Reading the interface of a minibinder against a carboxymuconolactone decarboxylase-like protein

The surface this binder covers is mostly helical, with aromatic, leucine and methionine side chains lying among polar groups and a few charged loop residues. It belongs to a carboxymuconolactone decarboxylase-like domain-containing protein from Pseudomonadota. All structures and binding outcomes described here are computed rather than measured.

Target sequence: MQAEYRLTLPALTAEQAQPLSRSLLEEAEAKLGFVPNMYRVMANSPGLLDTYIHGYTRFREDSGFTPAEQEVVLLAVSRENGCSYCVAAHCFLADHMSKVPVDVTDAIRDGRPVADAKLAVLSAFSQTMVDSRGLPSRDDVAAFLGAGYSERHILEIILAIAVKTLSNYANHLFHTPVDDLFAARAWAG

Starting minibinder, 64 residues: NTVDLSKYDLTDEDEMADLIADMMKIMSQKELRLAVESIAADMSEEDGEQLMKVFRQILQAYFN

Folding the sequences together gives this model.
């Protein structure tokens, strides 16, 4: 989904950016050979860019979720936030990188029952955390813990929600298009 | 740490994506970039440009 208003701020180059943003963009260029477009638009706010990169890295590296579970959480949060770009992208990543079964990612994208029992609980709890704004019921928490997750994982889902809010909302306001590569996984909303 | 290129149809965008994903599992970001660039250089100009486009799209999604 896209916001009615489209931001007119430019996708900055490192030379155009304030010192903190410049350092972050230069690091991305050195590692990847290019700068992700979302980093360039976020660079208009150095604090937003810095917070996003740091929080996202911590979630990927230190959350204690498996790569498949990470994609389930990120997909579920992005779907609940209504980010069409992130839903398509994370479905594609889950299919190719994390080997999440396509029927699981399709179910999460489309709001249907998830066949894998543990991933169903993870997806449902992640969606409930977004929808309730951090106010899950005792029964919701009991189901999550009963699936073998911990209270620490609840905090990691808060982290995922925070960082995906940064990217999902930026994509809404900048009107980020879904890349052709991800079109087969697109979500109608 | 090598990937068997013969297992992929590199005229197919999804198989390009599978190749890049498999490489990401065994390589750092810098190693991945250099390896993808080397593979692209051995392809036709058109196919090499497509591989680099798929590479950038996957990484943009991964960091989004």
């Amino acid at each position: 989904m896209q916001a009615e208003y489209r931001l007119t701020l430019p996708a900055l180059t490192a030379e155009q950016a304030q010192p903190l943003s410049r350092s972050l963009l230069e690091e991305a260029e050195a590692k990847l050979g290019f700068v992700p477009n979302m980093y360039r638009v976020m660079a208009n706010s150095p604090g937003l860019l810095d917070t996003y990169i740091h929080g996202y890295t911590r979630f990927r590296e230190d959350s204690g979720f498996t790569p498949a579970e990470q994609e389930v959480v990120l997909l579920a949060v992005s779907r609940e936030n209504g980010c069409s770009y992130c839903v398509a992208a994370h479905c594609f990543l889950a299919d190719h990188m994390s080997k999440v079964p396509v029927d699981v990612t399709d179910a999460i994208r489309d709001g249907r029952p998830v066949a894998d029992a543990k991933l169903a609980v993870l997806s449902a709890f992640s969606q409930t955390m977004v929808d309730s704004r951090g106010l899950p019921s005792r029964d919701d928490v009991a189901a999550f813990l009963g699936a073998g997750y911990s209270e620490r994982h609840i905090l990691e889902i808060i982290l995922a929600i925070a960082v995906k809010t940064l990217s999902n909302y930026a994509n809404h306001l900048f009107h980020t298009p879904v890349d052709d590569l991800f079109a087969a996984r697109a979500w109608a909303g | 740490n090598t990937v068997d290129l013969s297992k992929y149809d590199l005229t197919d965008e999804d198989e390009m994506a599978d190749l890049i994903a498999d490489m990401m599992k065994i390589m750092s970001q810098k190693e991945l970039r250099l390896a993808v660039e080397s593979i692209a250089a051995d392809m036709s100009e058109e196919d090499g440009e497509q591989l680099m486009k798929v590479f950038r799209q996957i990484l943009q999604a991964y960091f989004n």

In the starting model, the binder's first helix lies against target Phe92, His96, Met97 and Leu181, and its second helix touches target Leu32 and Gly33. The third helix and terminal Asn64 supply most of the interface, reaching target residues that include Phe34, Tyr39, Tyr52 and Leu93. Each candidate is made from the running best and compared with it, beginning with this design.

Introducing R56M and Q60I into the third helix is predicted to lower binding. Binder Arg56 and Gln60 both rest against target Phe34, and the glutamine also touches target Pro36 and hydrogen-bonds to the backbone of target Asn37. An isoleucine side chain cannot make that bond, which may contribute to the loss. However, the candidate cannot be placed reliably on the target, and neither mutation can be blamed alone. Both are dropped.

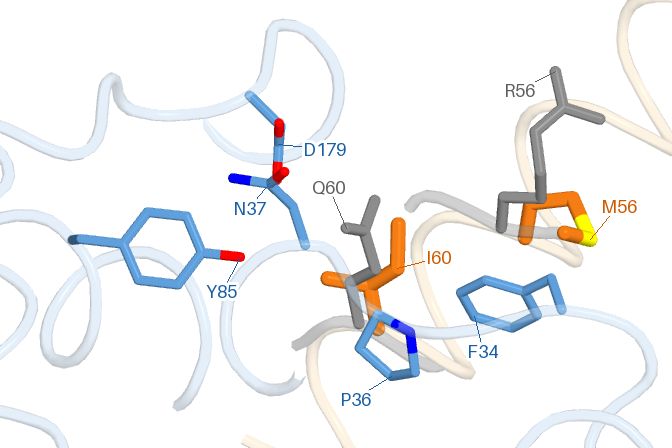
Q60I and R56M near target Phe34, Pro36 and Asn37, with old side chains in gray, new ones in orange and target residues in blue. Dashes in these pictures mark polar contacts in a single prediction; some don't hold up in repeat predictions, and the text doesn't count them.

With N64M, the binder is expected to hold the target about as tightly as the running best. Methionine gives up the terminal asparagine's hydrogen bond to target Asn171, but still lies against target Met38 and Tyr85. Its backbone keeps bonding to target His90 and Lys164 and adds target Tyr52, so much of the attachment may be independent of the side chain. Asn64 stays.

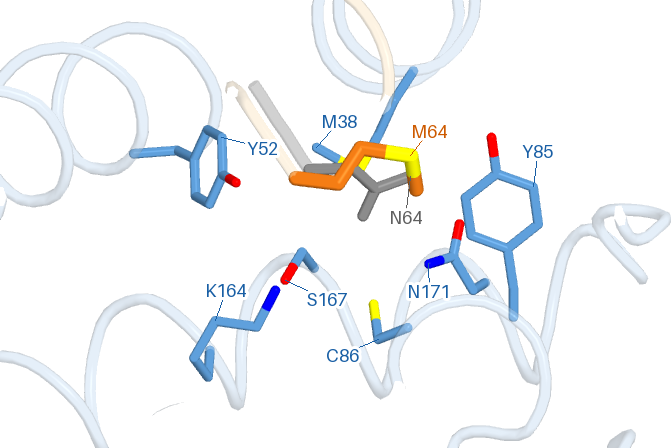
N64M among target Met38, Tyr85, Lys164 and Asn171.

For M24F with N64L, the prediction is little change in binding. In the first helix, Phe24 meets target Met97 just as methionine does. Binder Leu64 reaches target Cys86 but loses the bonds to target Asn171 and His90, while its backbone finds target Tyr52 and Tyr56. These exchanges bring no evident gain, and neither mutation is kept.

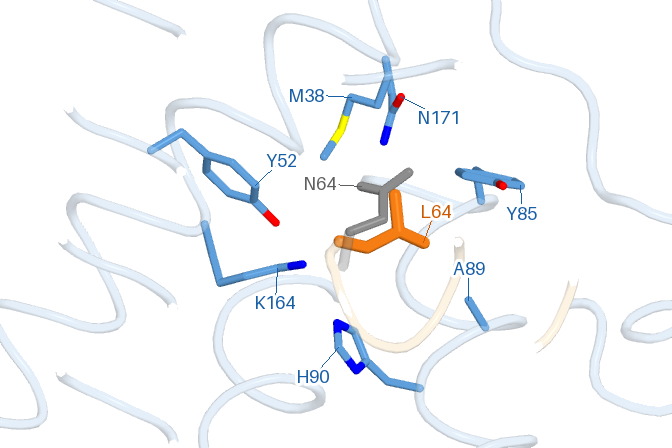
N64L among target Met38, Tyr52, Tyr85 and His90.

Introducing D18P and K53R leaves predicted binding about the same. Binder Asp18, in the first helix, hydrogen-bonds to target His96, whereas proline only rests against it. Position 53, in the third helix, has no lasting target contact as either lysine or arginine. Proline often strains a helix, though no net cost shows in this pair. The starting design remains the running best.

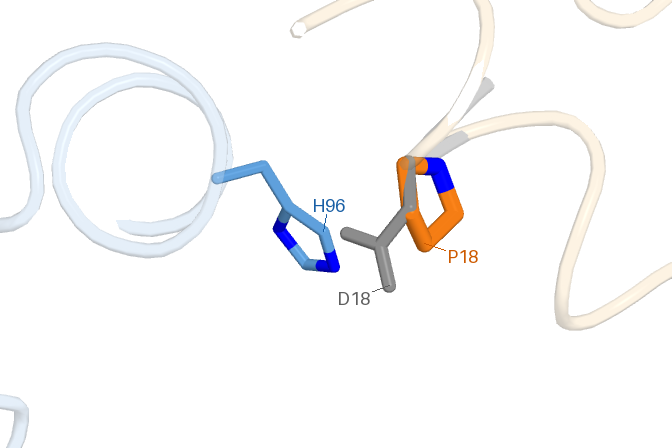
D18P beside target His96.

As for I58L with Y62M, both in the third helix, modelled binding roughly matches the running best. Leucine keeps isoleucine's contact with target Phe92. Methionine loses tyrosine's packing against target Arg60 and Leu93, but retains target Met97 and the backbone bond to target Tyr56. A new salt bridge from binder Lys53 to target Asp180 may offset the losses. The pair is not carried forward.

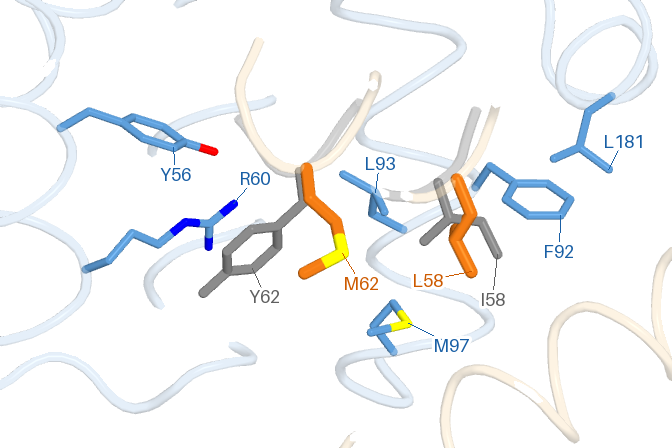
Y62M and I58L near target Tyr56, Arg60, Phe92, Leu93 and Met97.

Next comes A17I with N64L, and the predicted effect is negligible. In the first helix, Ala17 touches only target Phe92, while the longer isoleucine also reaches target His96 and Leu181. Meanwhile binder Asp18 and Ala21 lose contact with that histidine, and Leu64 again lacks the bond to target Asn171. The new packing seems to come at the expense of neighbouring contacts, and neither mutation is kept.

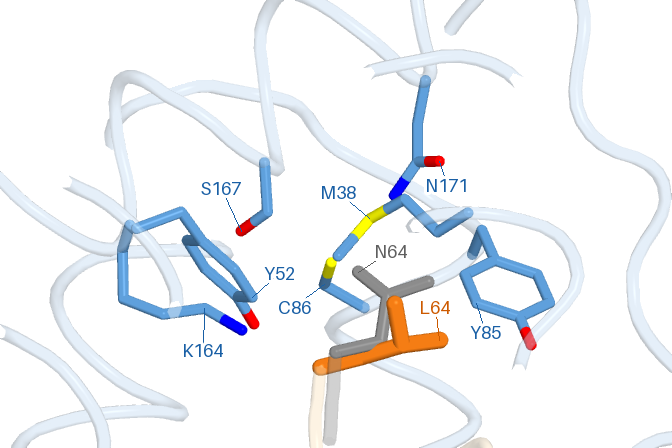
N64L with target Met38, Tyr52, Tyr85 and Lys164.

Introducing F63L is predicted to raise binding. At the end of the third helix, phenylalanine lies against target Leu32 and Tyr39, with its backbone bonded to target Tyr52. Leucine keeps both tyrosine contacts and gives up the other, while binder Gln29 gains target Lys31. The contacts do not clearly explain the gain, although a smaller, more flexible hydrophobic side chain may fit more easily. This candidate becomes the running best.

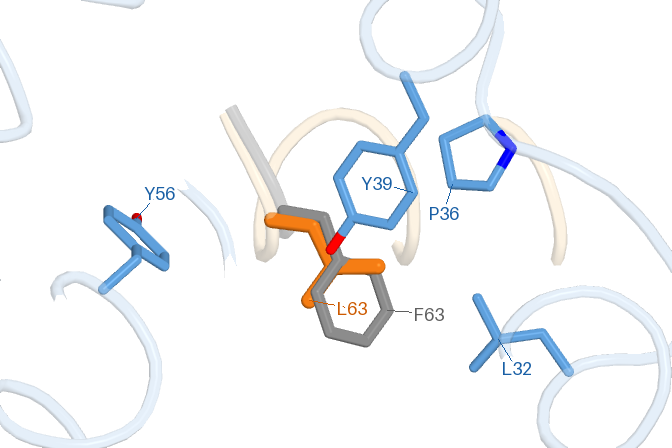
F63L among target Leu32, Pro36, Tyr39 and Tyr56.

With N64E, computed binding stays level with the running best. Glutamate replaces asparagine's bond to target Asn171 with hydrogen bonds to target Tyr85 and the backbone of target Met38. Its own backbone stays bonded to target Tyr52, Lys164 and Ser167, again suggesting an anchor that accepts varied side chains. Asn64 is retained.

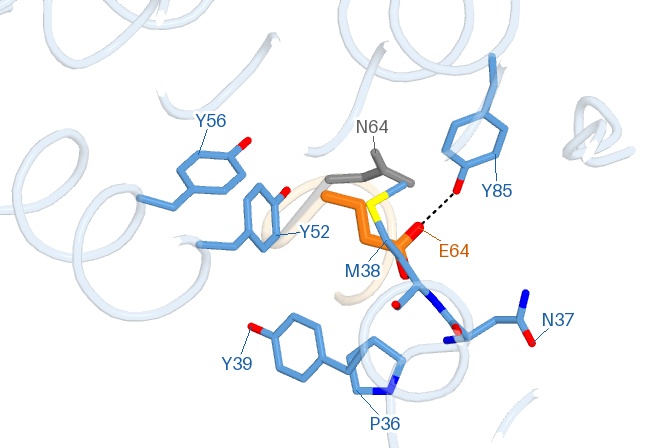
N64E near target Met38, Tyr52 and Tyr85.

For R56F, the prediction is a large drop in binding. Both side chains lie against target Phe34, so that contact alone does not explain it. In the second helix, binder Gln29 loses target Lys31, and binder Arg33 leaves target Leu32 and shifts its hydrogen bond from the backbone of target Ala30 to that of Gly33. The ring may disturb this edge of the interface, or arginine's charge may matter. Arg56 stays.

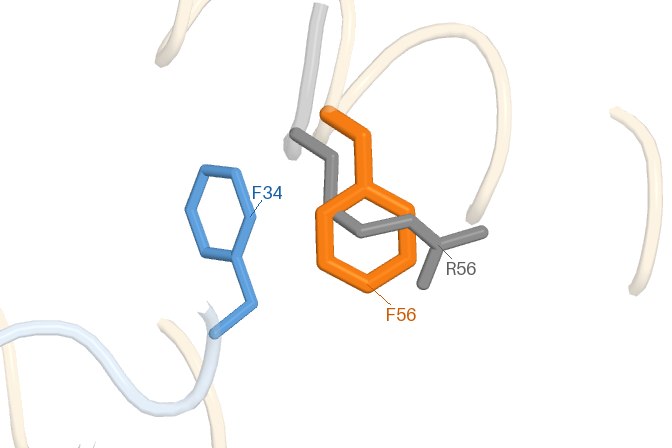
R56F beside target Phe34.

Introducing A21G is expected to leave binding intact. In the first helix, alanine's methyl group sits against target His96 and Met97, whereas glycine only grazes the methionine. Contacts gained elsewhere, including binder Asp14 with target His96, may compensate. The running best is unchanged.

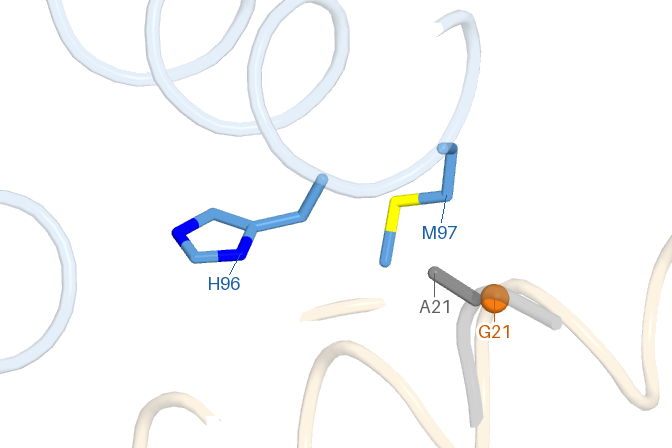
A21G beside target His96 and Met97.

With K25Q and I58F, the binder is predicted to hold the target far more tightly. In the first helix, glutamine keeps lysine's hydrogen bond to the backbone of target Met97, though it loses the packing there. Binder Ile58 touches only target Phe92, while phenylalanine spans target Phe92, Leu93 and Met97. Binder Val54 also gains target Leu181, and binder Lys53 pairs with target Asp180. Fuller coverage of the hydrophobic patch is a plausible cause, as is removing a positive charge near target Lys99, but the two mutations are not separated here. Both enter the running best.

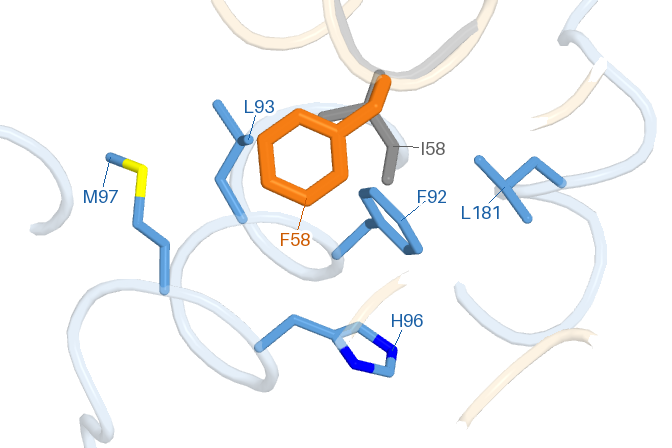
I58F among target Phe92, Leu93, His96 and Met97.

Consider F58V with A61W: predicted binding falls sharply. Valine touches only target Phe92, giving up target Leu93 and Met97. One helical turn along, tryptophan reaches target Tyr85 and Phe92 but loses alanine's contact with target Leu93. The pair may underfill one site and crowd the next, with the share of each unknown. Both are dropped.

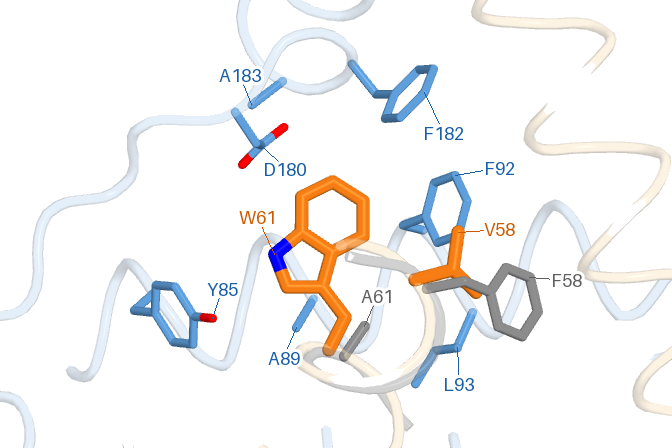
A61W and F58V near target Tyr85, Ala89, Phe92, Leu93 and Phe182.

Introducing L63R lowers computed binding. Arginine keeps leucine's backbone bond to target Tyr52, lies against target Leu32 and Tyr39, and hydrogen-bonds to the latter. Next door, binder Asn64 loses its bond to target Asn171. Drawing a charge out of water into these largely hydrophobic surroundings probably costs more than the added contacts return. Leu63 stays.

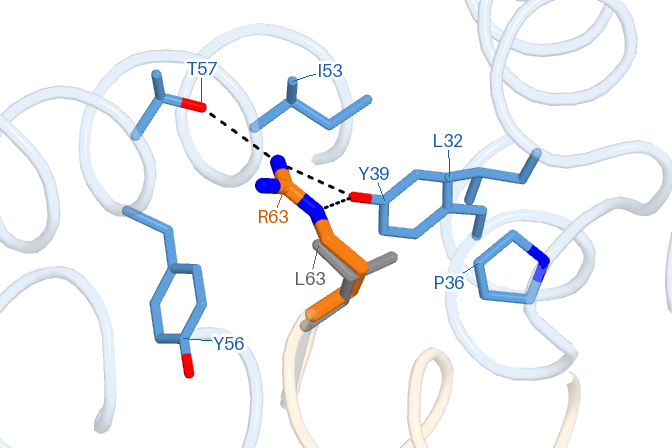
L63R among target Leu32, Pro36, Tyr39 and Tyr56.

As for F55Y, the binder is modelled as binding more tightly. This third-helix ring still rests on target Phe34, and its new hydroxyl hydrogen-bonds to the backbone of target Leu32. No other contact changes, so the likely benefit is a polar bond added without sacrificing packing. Tyr55 is carried forward.

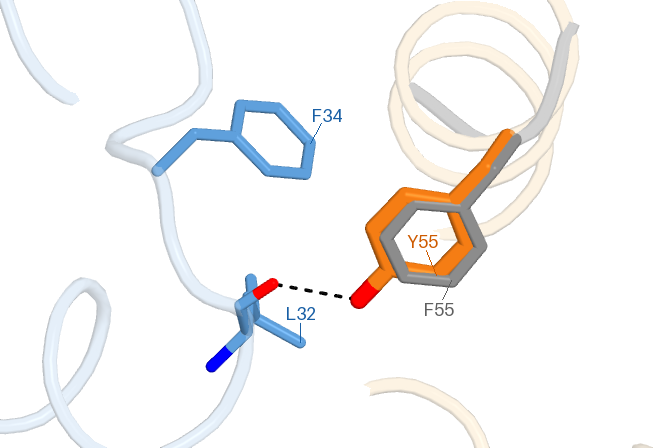
F55Y beside target Leu32 and Phe34.

For D14E with A21G, both in the first helix, the prediction is stronger binding. Aspartate merely touches target His96, while the longer glutamate hydrogen-bonds to it. Glycine brushes target His96 and Met97 where alanine packs against the methionine, and binder Asp22 gains a salt bridge to target Lys99 as the one between binder Lys53 and target Asp180 disappears. The neutral result for A21G alone points toward Glu14, but it comes from an earlier background, so the two may cooperate. Both join the running best.

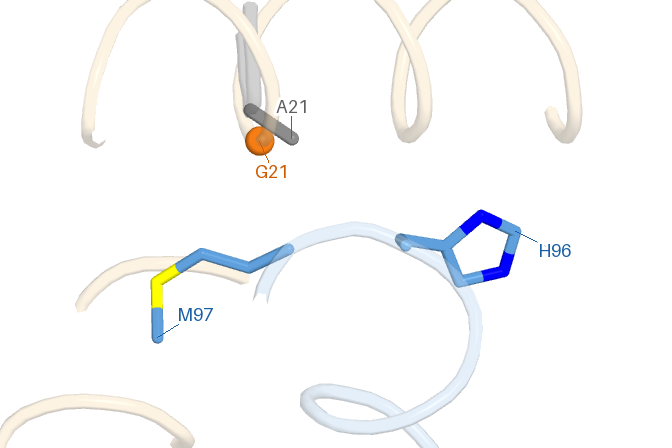
A21G with target His96 and Met97.

Introducing E13K leaves expected binding about where it is. In the first helix, glutamate lies against target Leu181, which lysine scarcely reaches, and binder Asn64 picks up target Cys86. Tolerance of a charge reversal suggests that position 13 contributes little through its charge. Glu13 stays.

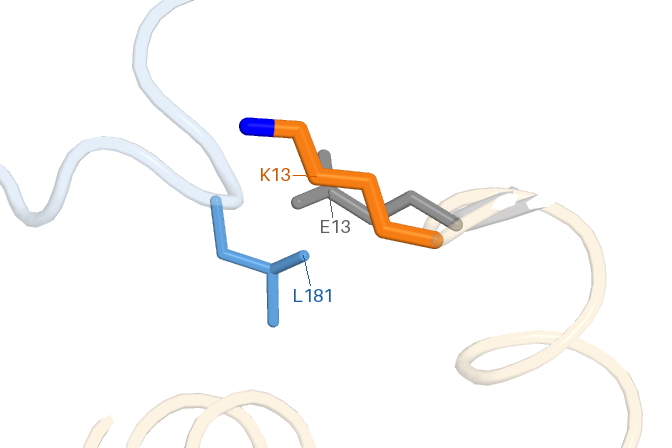
E13K beside target Leu181.

With F58W, the binder is predicted to hold the target more loosely. Tryptophan keeps phenylalanine's contacts with target Phe92, Leu93 and Met97 but loses target His96. The larger ring system probably matches the patch less well, so size alone is a poor guide here. Phe58 stays.

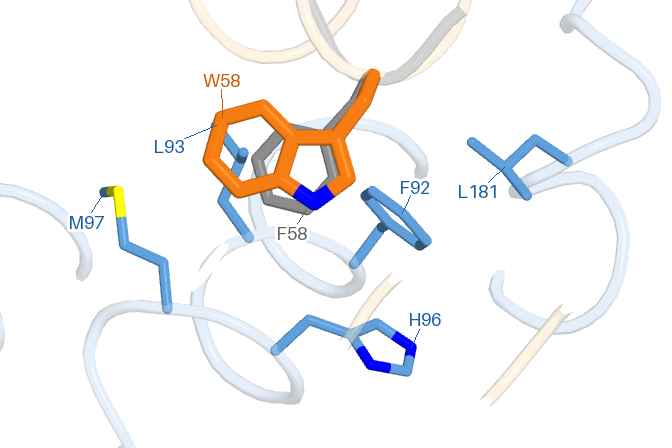
F58W among target Phe92, Leu93, His96 and Met97.

The best design of the series carries D14E, A21G, K25Q, F55Y, I58F and F63L. It has a confidently modelled interface and ranks far above the start in predicted binding.

Final sequence: NTVDLSKYDLTDEEEMADLIGDMMQIMSQKELRLAVESIAADMSEEDGEQLMKVYRQFLQAYLN

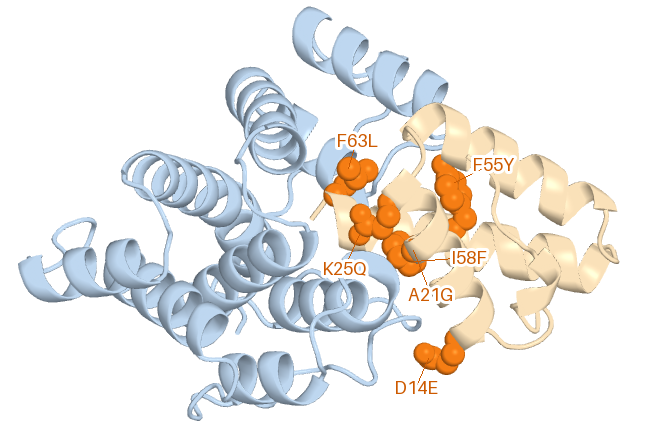
The whole final complex, with the target in pale blue, the binder in pale orange and side chains that differ from the start as orange spheres.

Against this target, the predictions favor a third helix with carefully sized hydrophobic side chains. They prefer phenylalanine at binder position 58, over target Phe92, Leu93 and Met97, and leucine at 63, beside target Tyr39. Tyrosine at 55 combines packing on target Phe34 with a bond to the target backbone. They also support keeping binder Arg56 and, on the weaker evidence of paired mutations, the hydrogen-bonding Gln60 and small Ala61.

Along the first helix, the favored combination is Glu14 bonding to target His96, Gln25 bonding to the backbone of target Met97, and glycine at 21, although each gain comes from a pair of mutations. Binder positions 13 and 64 tolerate the replacements tried, the latter probably because its backbone does much of the anchoring. The predictions argue against phenylalanine at 56, tryptophan at 58 and arginine at 63, and against pairing R56M with Q60I or F58V with A61W.